Scientist: The starting design is a 92-residue minibinder against a bacterial histidine kinase protein, possibly a single domain of it.

The target sequence is: MKTILIVDDNPDNRYLITYILKNNAFLTIEAVNGTQAVNKALDEQPDLILMDIQLPDMSGLEATQQIKQSTPHRHIPVVALTSYALDGDKDKALKAGCSGYIEKPINPDTIIDQIHQALASC

The binder starts as: SAVERQIRRDFARRRPILERTLGELRREGGMDELIRTVREIMEALESAEARFERGEVSDAEARRMLVTLVWRILQLLSAVDRERRRQRARRQ

Predicted structure:
């Protein structure tokens, strides 16, 4: 079973994503800020990270950069969660090392395929 | 049970979000379709909560109902944000 780290400070987003993933044969770990995301990425080594760009203590892009610098043997795929795909967030996510992006609100009908695509590109 | 108490907390957390959103939309004006959507979601939430408290649905069914409601709320908030941006752009 693959383990997904869900990073989002909105409890409703975490509730929805966790439910969908657990019903689709994923294990889940949660973080509510960038600091937790970095620590759990290093300590628990998830197979993929869903990283909200807007976090309370740092940008999700900053957290992504820290994770990518701290994992010398592995490049854990990071998929950015964004509310503003047309405002340059996509380009910023790619420059920070994200493997893709998903526009919020998360669509239950497409999220699993998007995760599988991100896992397969590694 | 601990599961039932968590489900009750999850239902209870959604009503203030909807009430706050409804009040905001009424003050902003020009939001009639979104206001209708908020009221529909509020009715669905109240109905689901009542059925759970009466024992008419299992814990698993209550969780599925909650997830559907949470998704509808998230879609609503996204639509509200898009409409606010549209109205701001139009005022130039």
């Amino acid at each position: 079973m693959k383990t997904i780290l869900i990073v989002d400070d909105n409890p409703d987003n975490r509730y929805l994503i966790t439910y969908i993933l657990k019903n689709n044969a994923f294990l889940t770990i949660e973080a509510v800020n960038g600091t937790q995301a970095v620590n759990k990425a290093l300590d628990e080594q998830p197979d993929l990270i869903l990283m909200d760009i807007q976090l309370p203590d740092m940008s999700g892009l900053e957290a992504t950069q820290q994770i990518k610098q701290s994992t010398p043997h592995r490049h854990i795929p990071v998929v950015a969660l964004t509310s503003y795909a047309l405002d340059g967030d996509k380009d910023k996510a790619l420059k920070a090392g994200c493997s893709g992006y998903i526009e919020k609100p998360i669509n239950p009908d497409t999220i699993i395929d998007q995760i599988h695509q991100a896992l397969a590109s590694c | 049970s601990a599961v039932e108490r968590q489900i009750r907390r999850d239902f209870a957390r959604r009503r203030p979000i909807l009430e706050r959103t409804l009040g905001e939309l009424r003050r902003e004006g020009g939001m009639d379709e979104l206001i209708r959507t908020v009221r529909e979601i509020m009715e669905a939430l109240e109905s689901a909560e009542a059925r759970f408290e009466r024992g008419e649905v299992s814990d698993a069914e209550a969780r599925r109902m909650l997830v559907t409601l949470v998704w509808r709320i998230l879609q609503l908030l996204s639509a509200v944000d898009r409409e606010r941006r549209r109205q701001r752009a139009r005022r130039q």

How does it sit on the target?

Colleague: All the structures and outcomes here come from computation, and none has been checked by experiment. The binder's third helix supplies most of the interface. Its L66, V67 and V70 gather around target Y15, with V67 also reaching Y19 and V70 reaching D12. Binder W71 lies against target L16 and P108 and hydrogen bonds to the backbone of I106. Further along, binder L74 meets target D12, N13 and L16, while binder S78 and R85 rest on target P105 and Y84, respectively. From the binder's first helix, D10 touches target Y15 and R14 forms a salt bridge with target D12.

Scientist: What does the first step, T68R/W71Y, do to the binder?

Colleague: It is predicted to be helpful, and this becomes the working design. Binder T68 has no lasting partner, whereas the longer, positive R68 forms a salt bridge with target D109. Y71 gives up the tryptophan's backbone hydrogen bond but keeps target L16 and P108 and also lies along P105, I106 and N107. Binder R63 gains contact with target Y19. Either the charge pair or the fit against the loop could explain the gain.

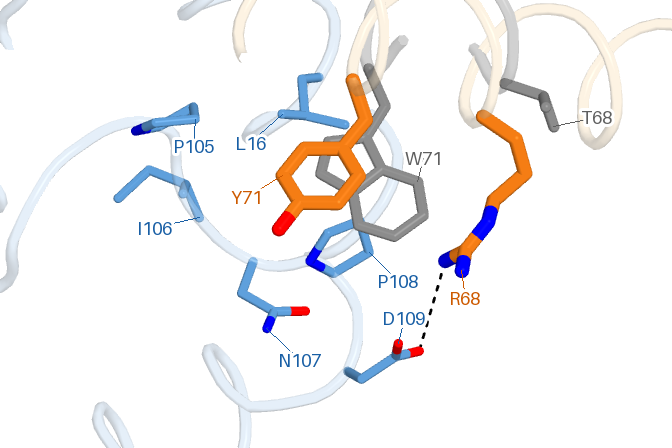
W71Y and T68R, with old side chains in gray, new ones in orange, and target L16 and P105 through D109 in blue. Throughout, dashed lines are the polar contacts of just the one model drawn; only those that persist from model to model count as bonds in the text.

Scientist: How does L66F/L74E compare with that?

Colleague: It ranks far worse, and the binder cannot be placed with confidence. In the working design, L66 touches target Y15, and L74 covers target D12, N13, L16 and P105. Glutamate would bring a negative charge beside D12 and onto a partly nonpolar surface, a plausible cost, though the bulkier F66 may contribute.

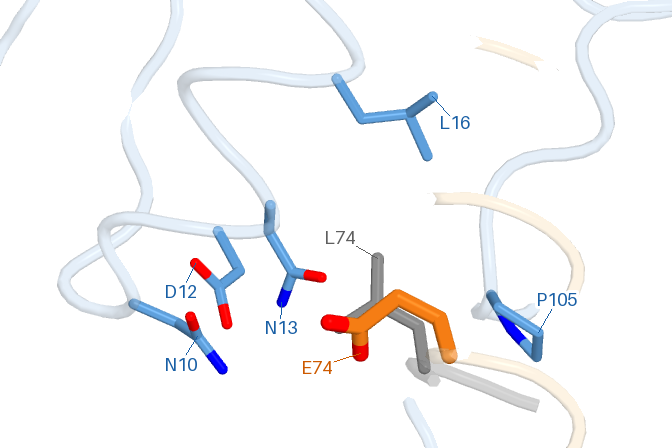
L74E beside target N10, D12, N13, L16 and P105.

Scientist: And R63M/L74A?

Colleague: This is a much poorer predicted binder, again without a reliable binding arrangement. Alanine is probably too short to cover the patch that leucine occupies. The arginine that meets target Y19 is replaced too, so the two effects cannot be separated.

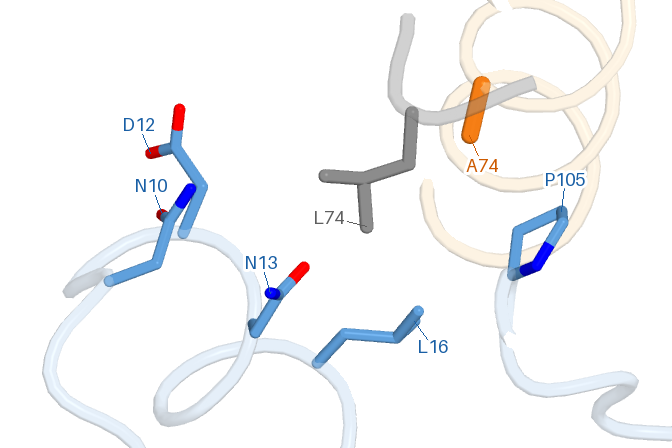
L74A with target N10, D12, N13, L16 and P105.

Scientist: What happens with E4R/R64K?

Colleague: The predicted effect is positive, and both substitutions join the working design. Binder position 4 has no persistent target contact with either side chain, and position 64 only grazes target Y19 before and after. The contacts do not explain this gain.

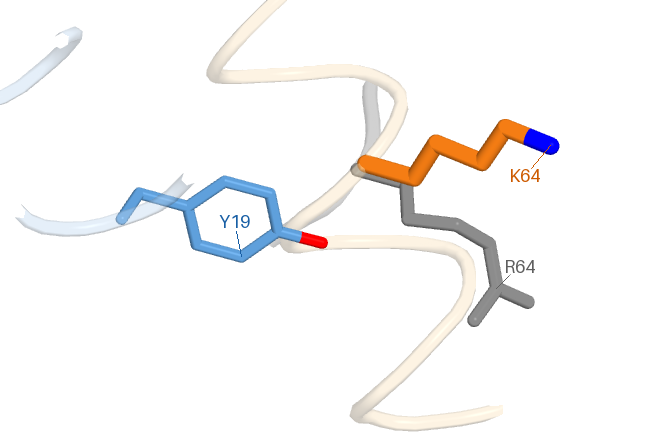
R64K near target Y19.

Scientist: What about R68F on its own?

Colleague: It is computed to be unfavorable, so R68 stays. Phenylalanine loses the salt bridge to target D109 and finds no stable replacement, while binder Y71 loses its contact with target I106. Because this substitution comes alone, it suggests that the charge pair helps hold this part of the helix against the target loop.

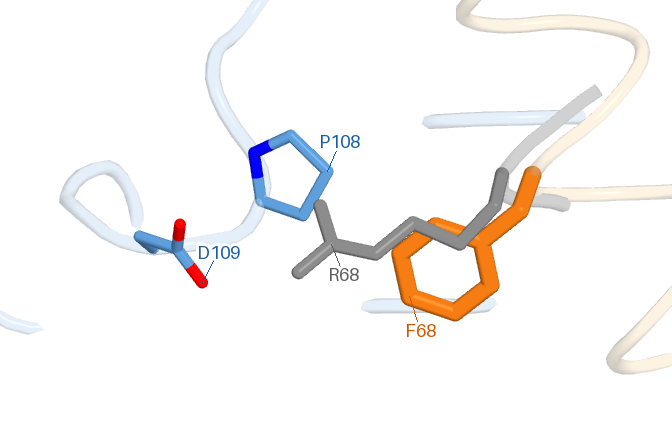
R68F beside target P108 and D109.

Scientist: How does P16G fare?

Colleague: It ranks better and is carried forward. Neither residue engages the target, but nearby binder R13 now lies against target P11 and forms a salt bridge with D12. Proline interrupts a helix's backbone hydrogen bonding, so removing it may let the first helix settle into a more useful position, even though glycine itself is a weak helix former.

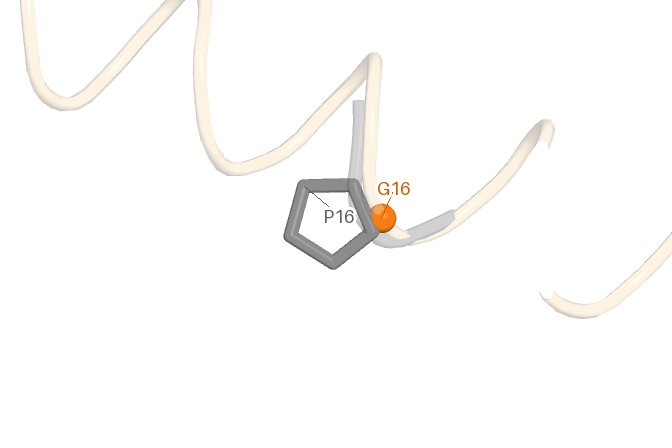
P16G in the binder, with no target residue close enough to draw.

Scientist: What does V38T do?

Colleague: It is predicted to be harmless, with no clear gain, so the working design keeps valine. Threonine is similar in size but more polar, and neither makes sustained contact with the target from this spot in the second helix.

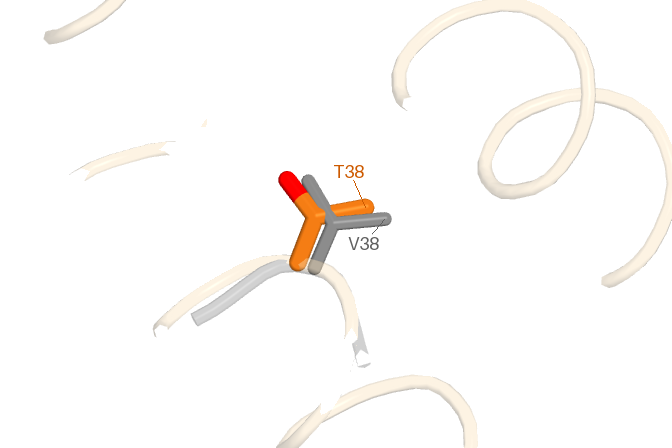
V38T, with no target residue near enough to show.

Scientist: And G30D?

Colleague: The ranking is about the same, and glycine stays. This binder loop position has no regular target partner before or after, which may be why it tolerates an added charge.

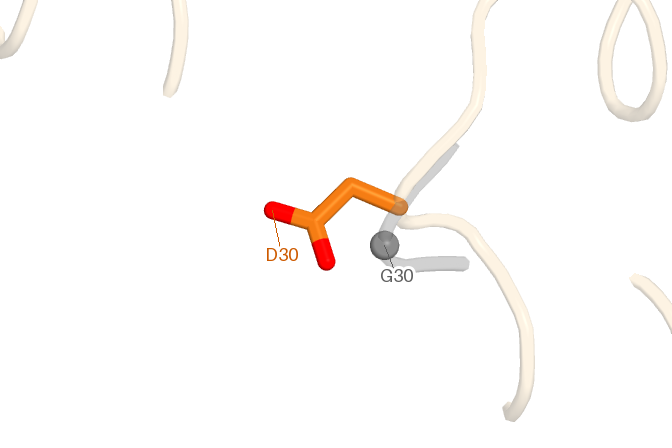
G30D, with no target residue within drawing range.

Scientist: What is the result for R5E/R13Y?

Colleague: The pair is predicted to be very harmful. Binder R13 rests on target P11 and pairs with D12, whereas the uncharged tyrosine only brushes them. Losing that salt bridge is a likely cause. Position 5 stays out of the interface, but an effect of its charge reversal cannot be excluded.

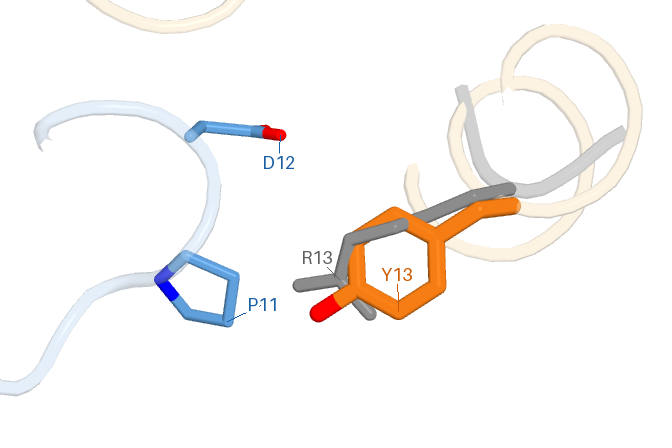
R13Y next to target P11 and D12.

Scientist: Where does D10Y/R63Y rank?

Colleague: Far worse than the working design, where D10 hydrogen bonds to target Y15. The larger Y10 meets target Y19 instead, and the binder shifts. Its R13 and R14 lose their salt bridges to target D12 and make new contacts with Y15, while binder I17 moves against target D12. Position 63 only skims target Y19 either way. The new contacts apparently do not make up for the lost charge pairs.

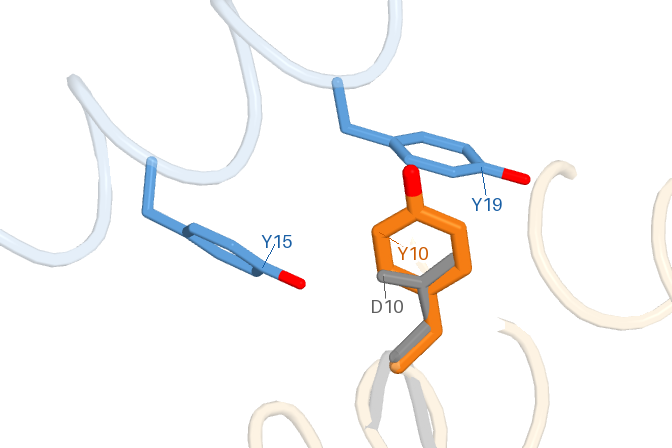
D10Y with target Y15 and Y19, the old binder overlaid on the new pose.

Scientist: How about R14K/V70I?

Colleague: The predicted effect is strongly negative. K14 keeps the salt bridge to target D12 but lacks arginine's contact with Y15, while I70 touches both target residues, as valine does. Binder D10 also lets go of target Y15, and binder R13 of target P11. Arginine's flat charged end may matter here, or isoleucine's extra carbon may crowd the interface. Preserving charge and hydrophobicity is evidently not enough.

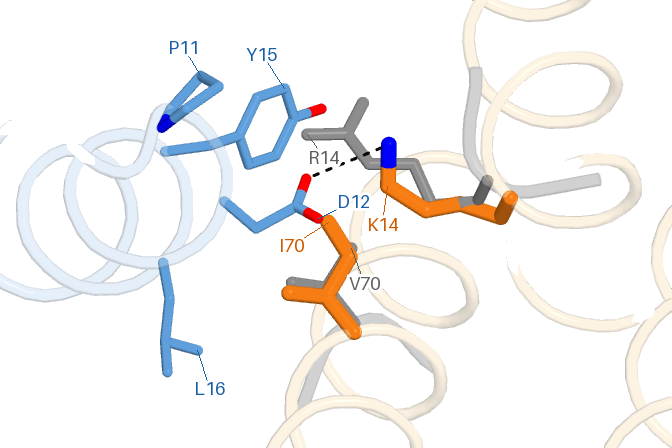
V70I and R14K among target P11, D12, Y15 and L16.

Scientist: What comes of L66V/R68V?

Colleague: It is computed to be highly unfavorable. V66 still reaches target Y15, but V68 cannot pair with target D109, and binder Y71 loses target I106, as it does with R68F. The drop is larger here, perhaps because valine, branched close to the backbone, is a poor helix former at both positions.

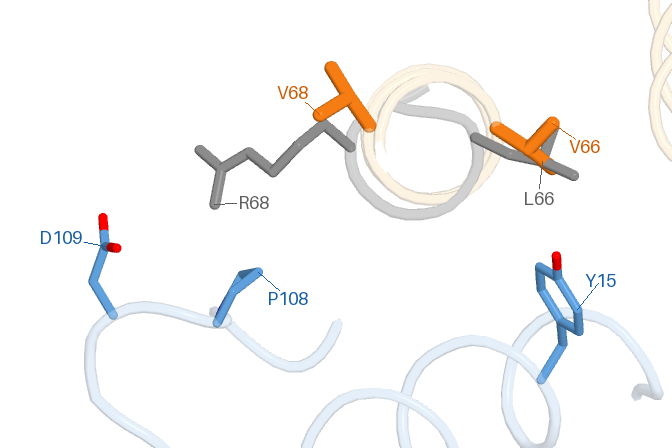
L66V and R68V with target Y15, P108 and D109.

Scientist: And the step A60Y/Y71V?

Colleague: That gives a far poorer predicted binder. Y71 spans target L16 and the loop from P105 to P108, but valine reaches only P108. Y60 loses alanine's faint touch on target Y19. The binder moves, with its R13 leaving target P11 and D12 for Y15. A small side chain at 71 probably cannot support the same fit, though it is not changed alone.

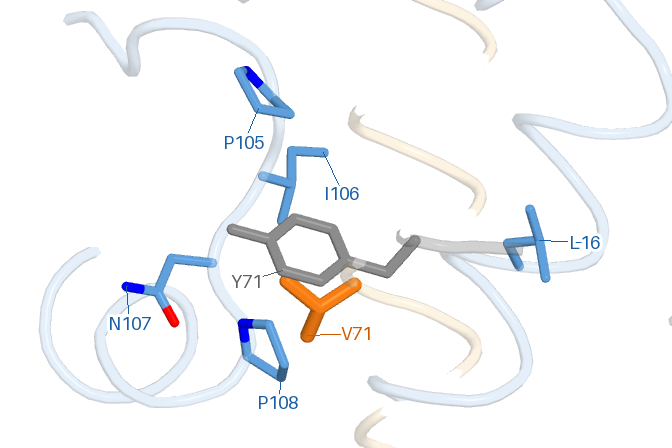
Y71V against target L16 and P105 through P108.

Scientist: What does L66F/R68I give?

Colleague: It ranks much worse. F66 stays on target Y15, and binder V67 gains target L16, but I68 has no salt bridge to D109. Binder D10 and R14 both lose hold of target Y15. The larger ring may disturb its neighbors around that tyrosine, adding to the cost of the missing charge.

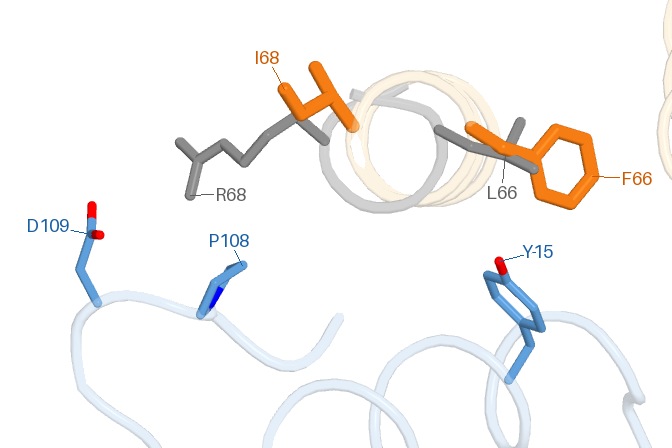
L66F and R68I alongside target Y15, P108 and D109.

Scientist: How does L74F/Q75W turn out?

Colleague: It is predicted to be harmful. F74 keeps target L16 but trades D12, N13 and P105 for target I17 and I106. W75 rests on target P105, as glutamine does. The binder repositions, and its R13 loses the salt bridge to target D12. The added bulk seems to fit only at the expense of the first helix's arrangement.

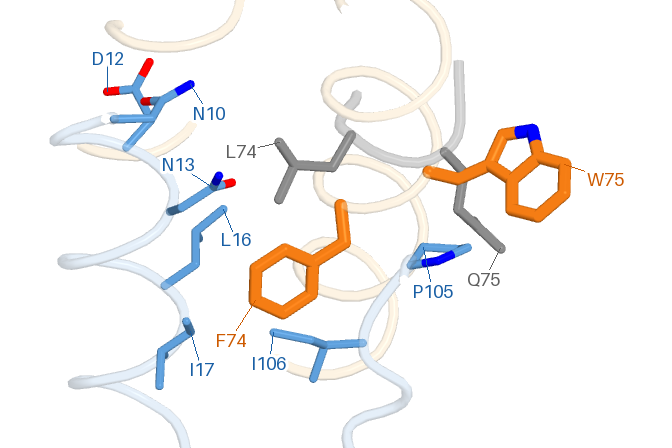
L74F and Q75W with target N10, D12, N13, L16, I17, P105 and I106.

Scientist: What about K64E/Y71F?

Colleague: Its predicted effect is negative. F71 touches the same target residues as tyrosine, and position 64 remains at the fringe of target Y19, though binder L74 loses target L16. The contacts explain little here. The missing hydroxyl or the reversed charge could each be responsible.

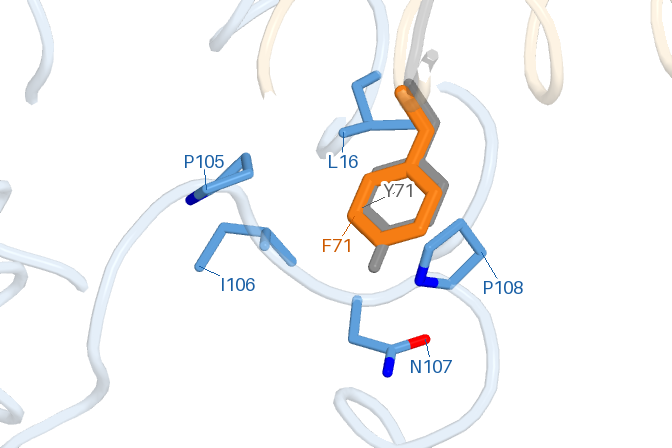
Y71F beside target L16 and P105 through P108.

Scientist: How does R68M/S78L compare?

Colleague: It is computed to be strongly unfavorable. L78 makes fuller contact with target P105 than serine does, but methionine, long yet uncharged, loses the link to target D109. The binder also shifts, and its R14 gives up target D12 while gaining Y19. Extra nonpolar contact does not appear to offset these lost salt bridges.

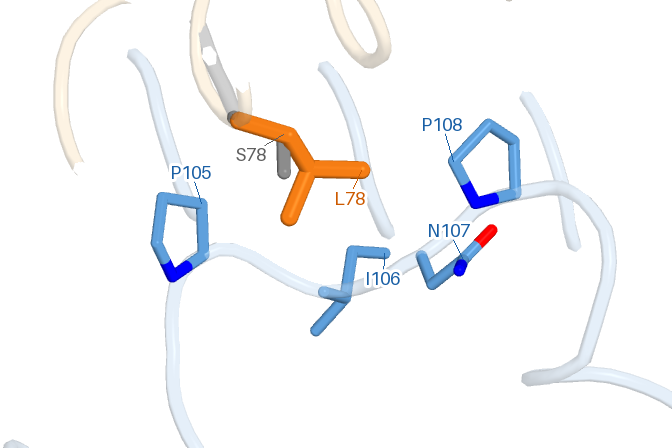
S78L near target P105 through P108, with the old binder superimposed on the new pose.

Scientist: And D10E/R63M?

Colleague: The pair ranks far worse. E10 keeps the charge and still touches target Y15, but the hydrogen bond is gone. M63 lies against target Y15 and Y19, where arginine only grazes Y19. Meanwhile binder R13 loses target P11, and binder R14 loses target Y15. Aspartate's shorter reach may suit the hydrogen bond, or methionine may disturb the packing around that ring.

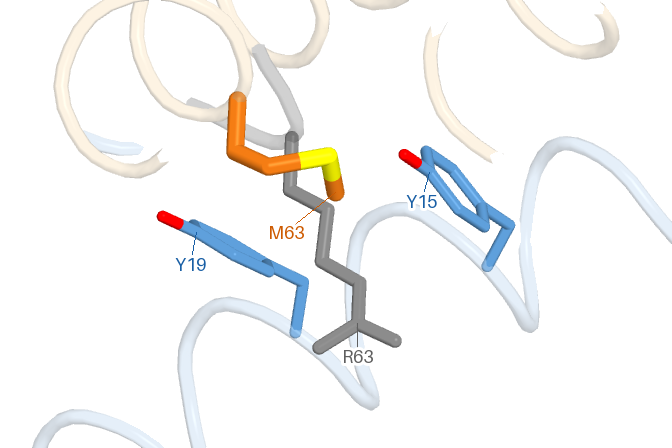
R63M with target Y15 and Y19.

Scientist: What is the effect of D10V/R68K?

Colleague: It is predicted to be very harmful. V10 touches target Y15, but its side chain cannot hydrogen bond, and binder R14 loses that ring as well. K68, although positive, makes no lasting contact with target D109, which suggests that arginine's reach and geometry matter. A new contact between binder R82 and target Y84 does not rescue the design.

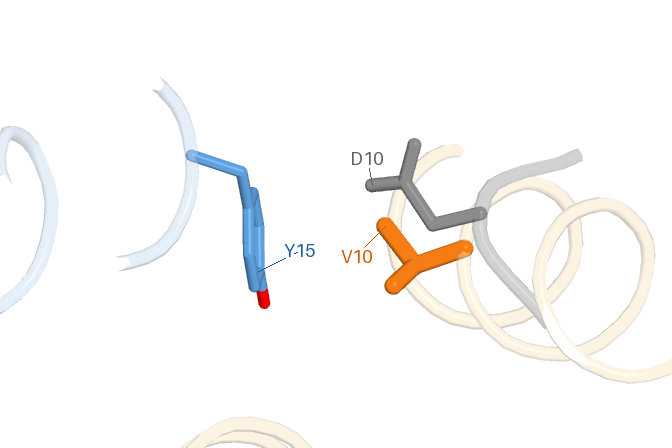
D10V next to target Y15.

Scientist: Which design is best overall?

Colleague: The working design carrying E4R/P16G/R64K/T68R/W71Y. It ranks far better than the start, and its interface is predicted with confidence.

Its sequence is: SAVRRQIRRDFARRRGILERTLGELRREGGMDELIRTVREIMEALESAEARFERGEVSDAEARKMLVRLVYRILQLLSAVDRERRRQRARRQ

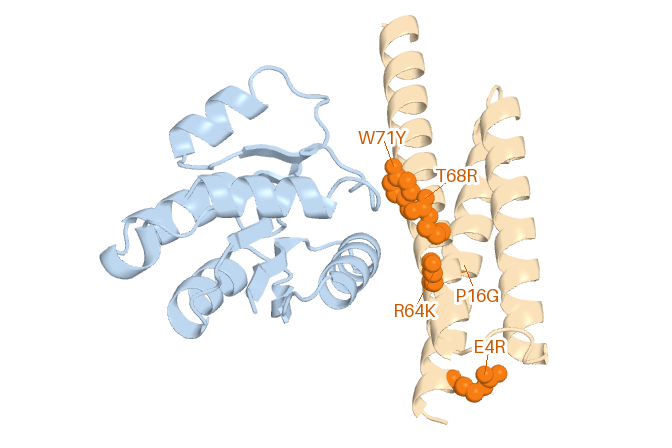
The whole final complex, with the target in pale blue, the binder in pale orange, and side chains that differ from the start as orange spheres.

Scientist: So what does this target want from a binder?

Colleague: The predictions favor a closely fitted nonpolar face on the third helix. Binder L66, V67 and V70 surround target Y15, leucine at 74 covers target D12, N13, L16 and P105, and tyrosine at 71 spans target L16 and the P105 to P108 loop, with binder Q75 also on P105.

Around that face, they favor specific polar partners: arginines at binder 13 and 14 for target D12, aspartate at 10 to hydrogen bond with target Y15, and arginine at 68 for target D109. Away from the interface, glycine is preferred to proline at binder 16. The preferences at 16 and 68 have support from single substitutions, while the others are inferred from contacts and paired changes.

The predictions argue against removing those arginines, shrinking 71, or making 74 charged, tiny or bulky. Even conservative swaps, such as lysine for an interface arginine or glutamate for D10, appear in much poorer variants. New contacts are no sign of better predicted binding when they come with a shift that breaks the salt bridges to target D12.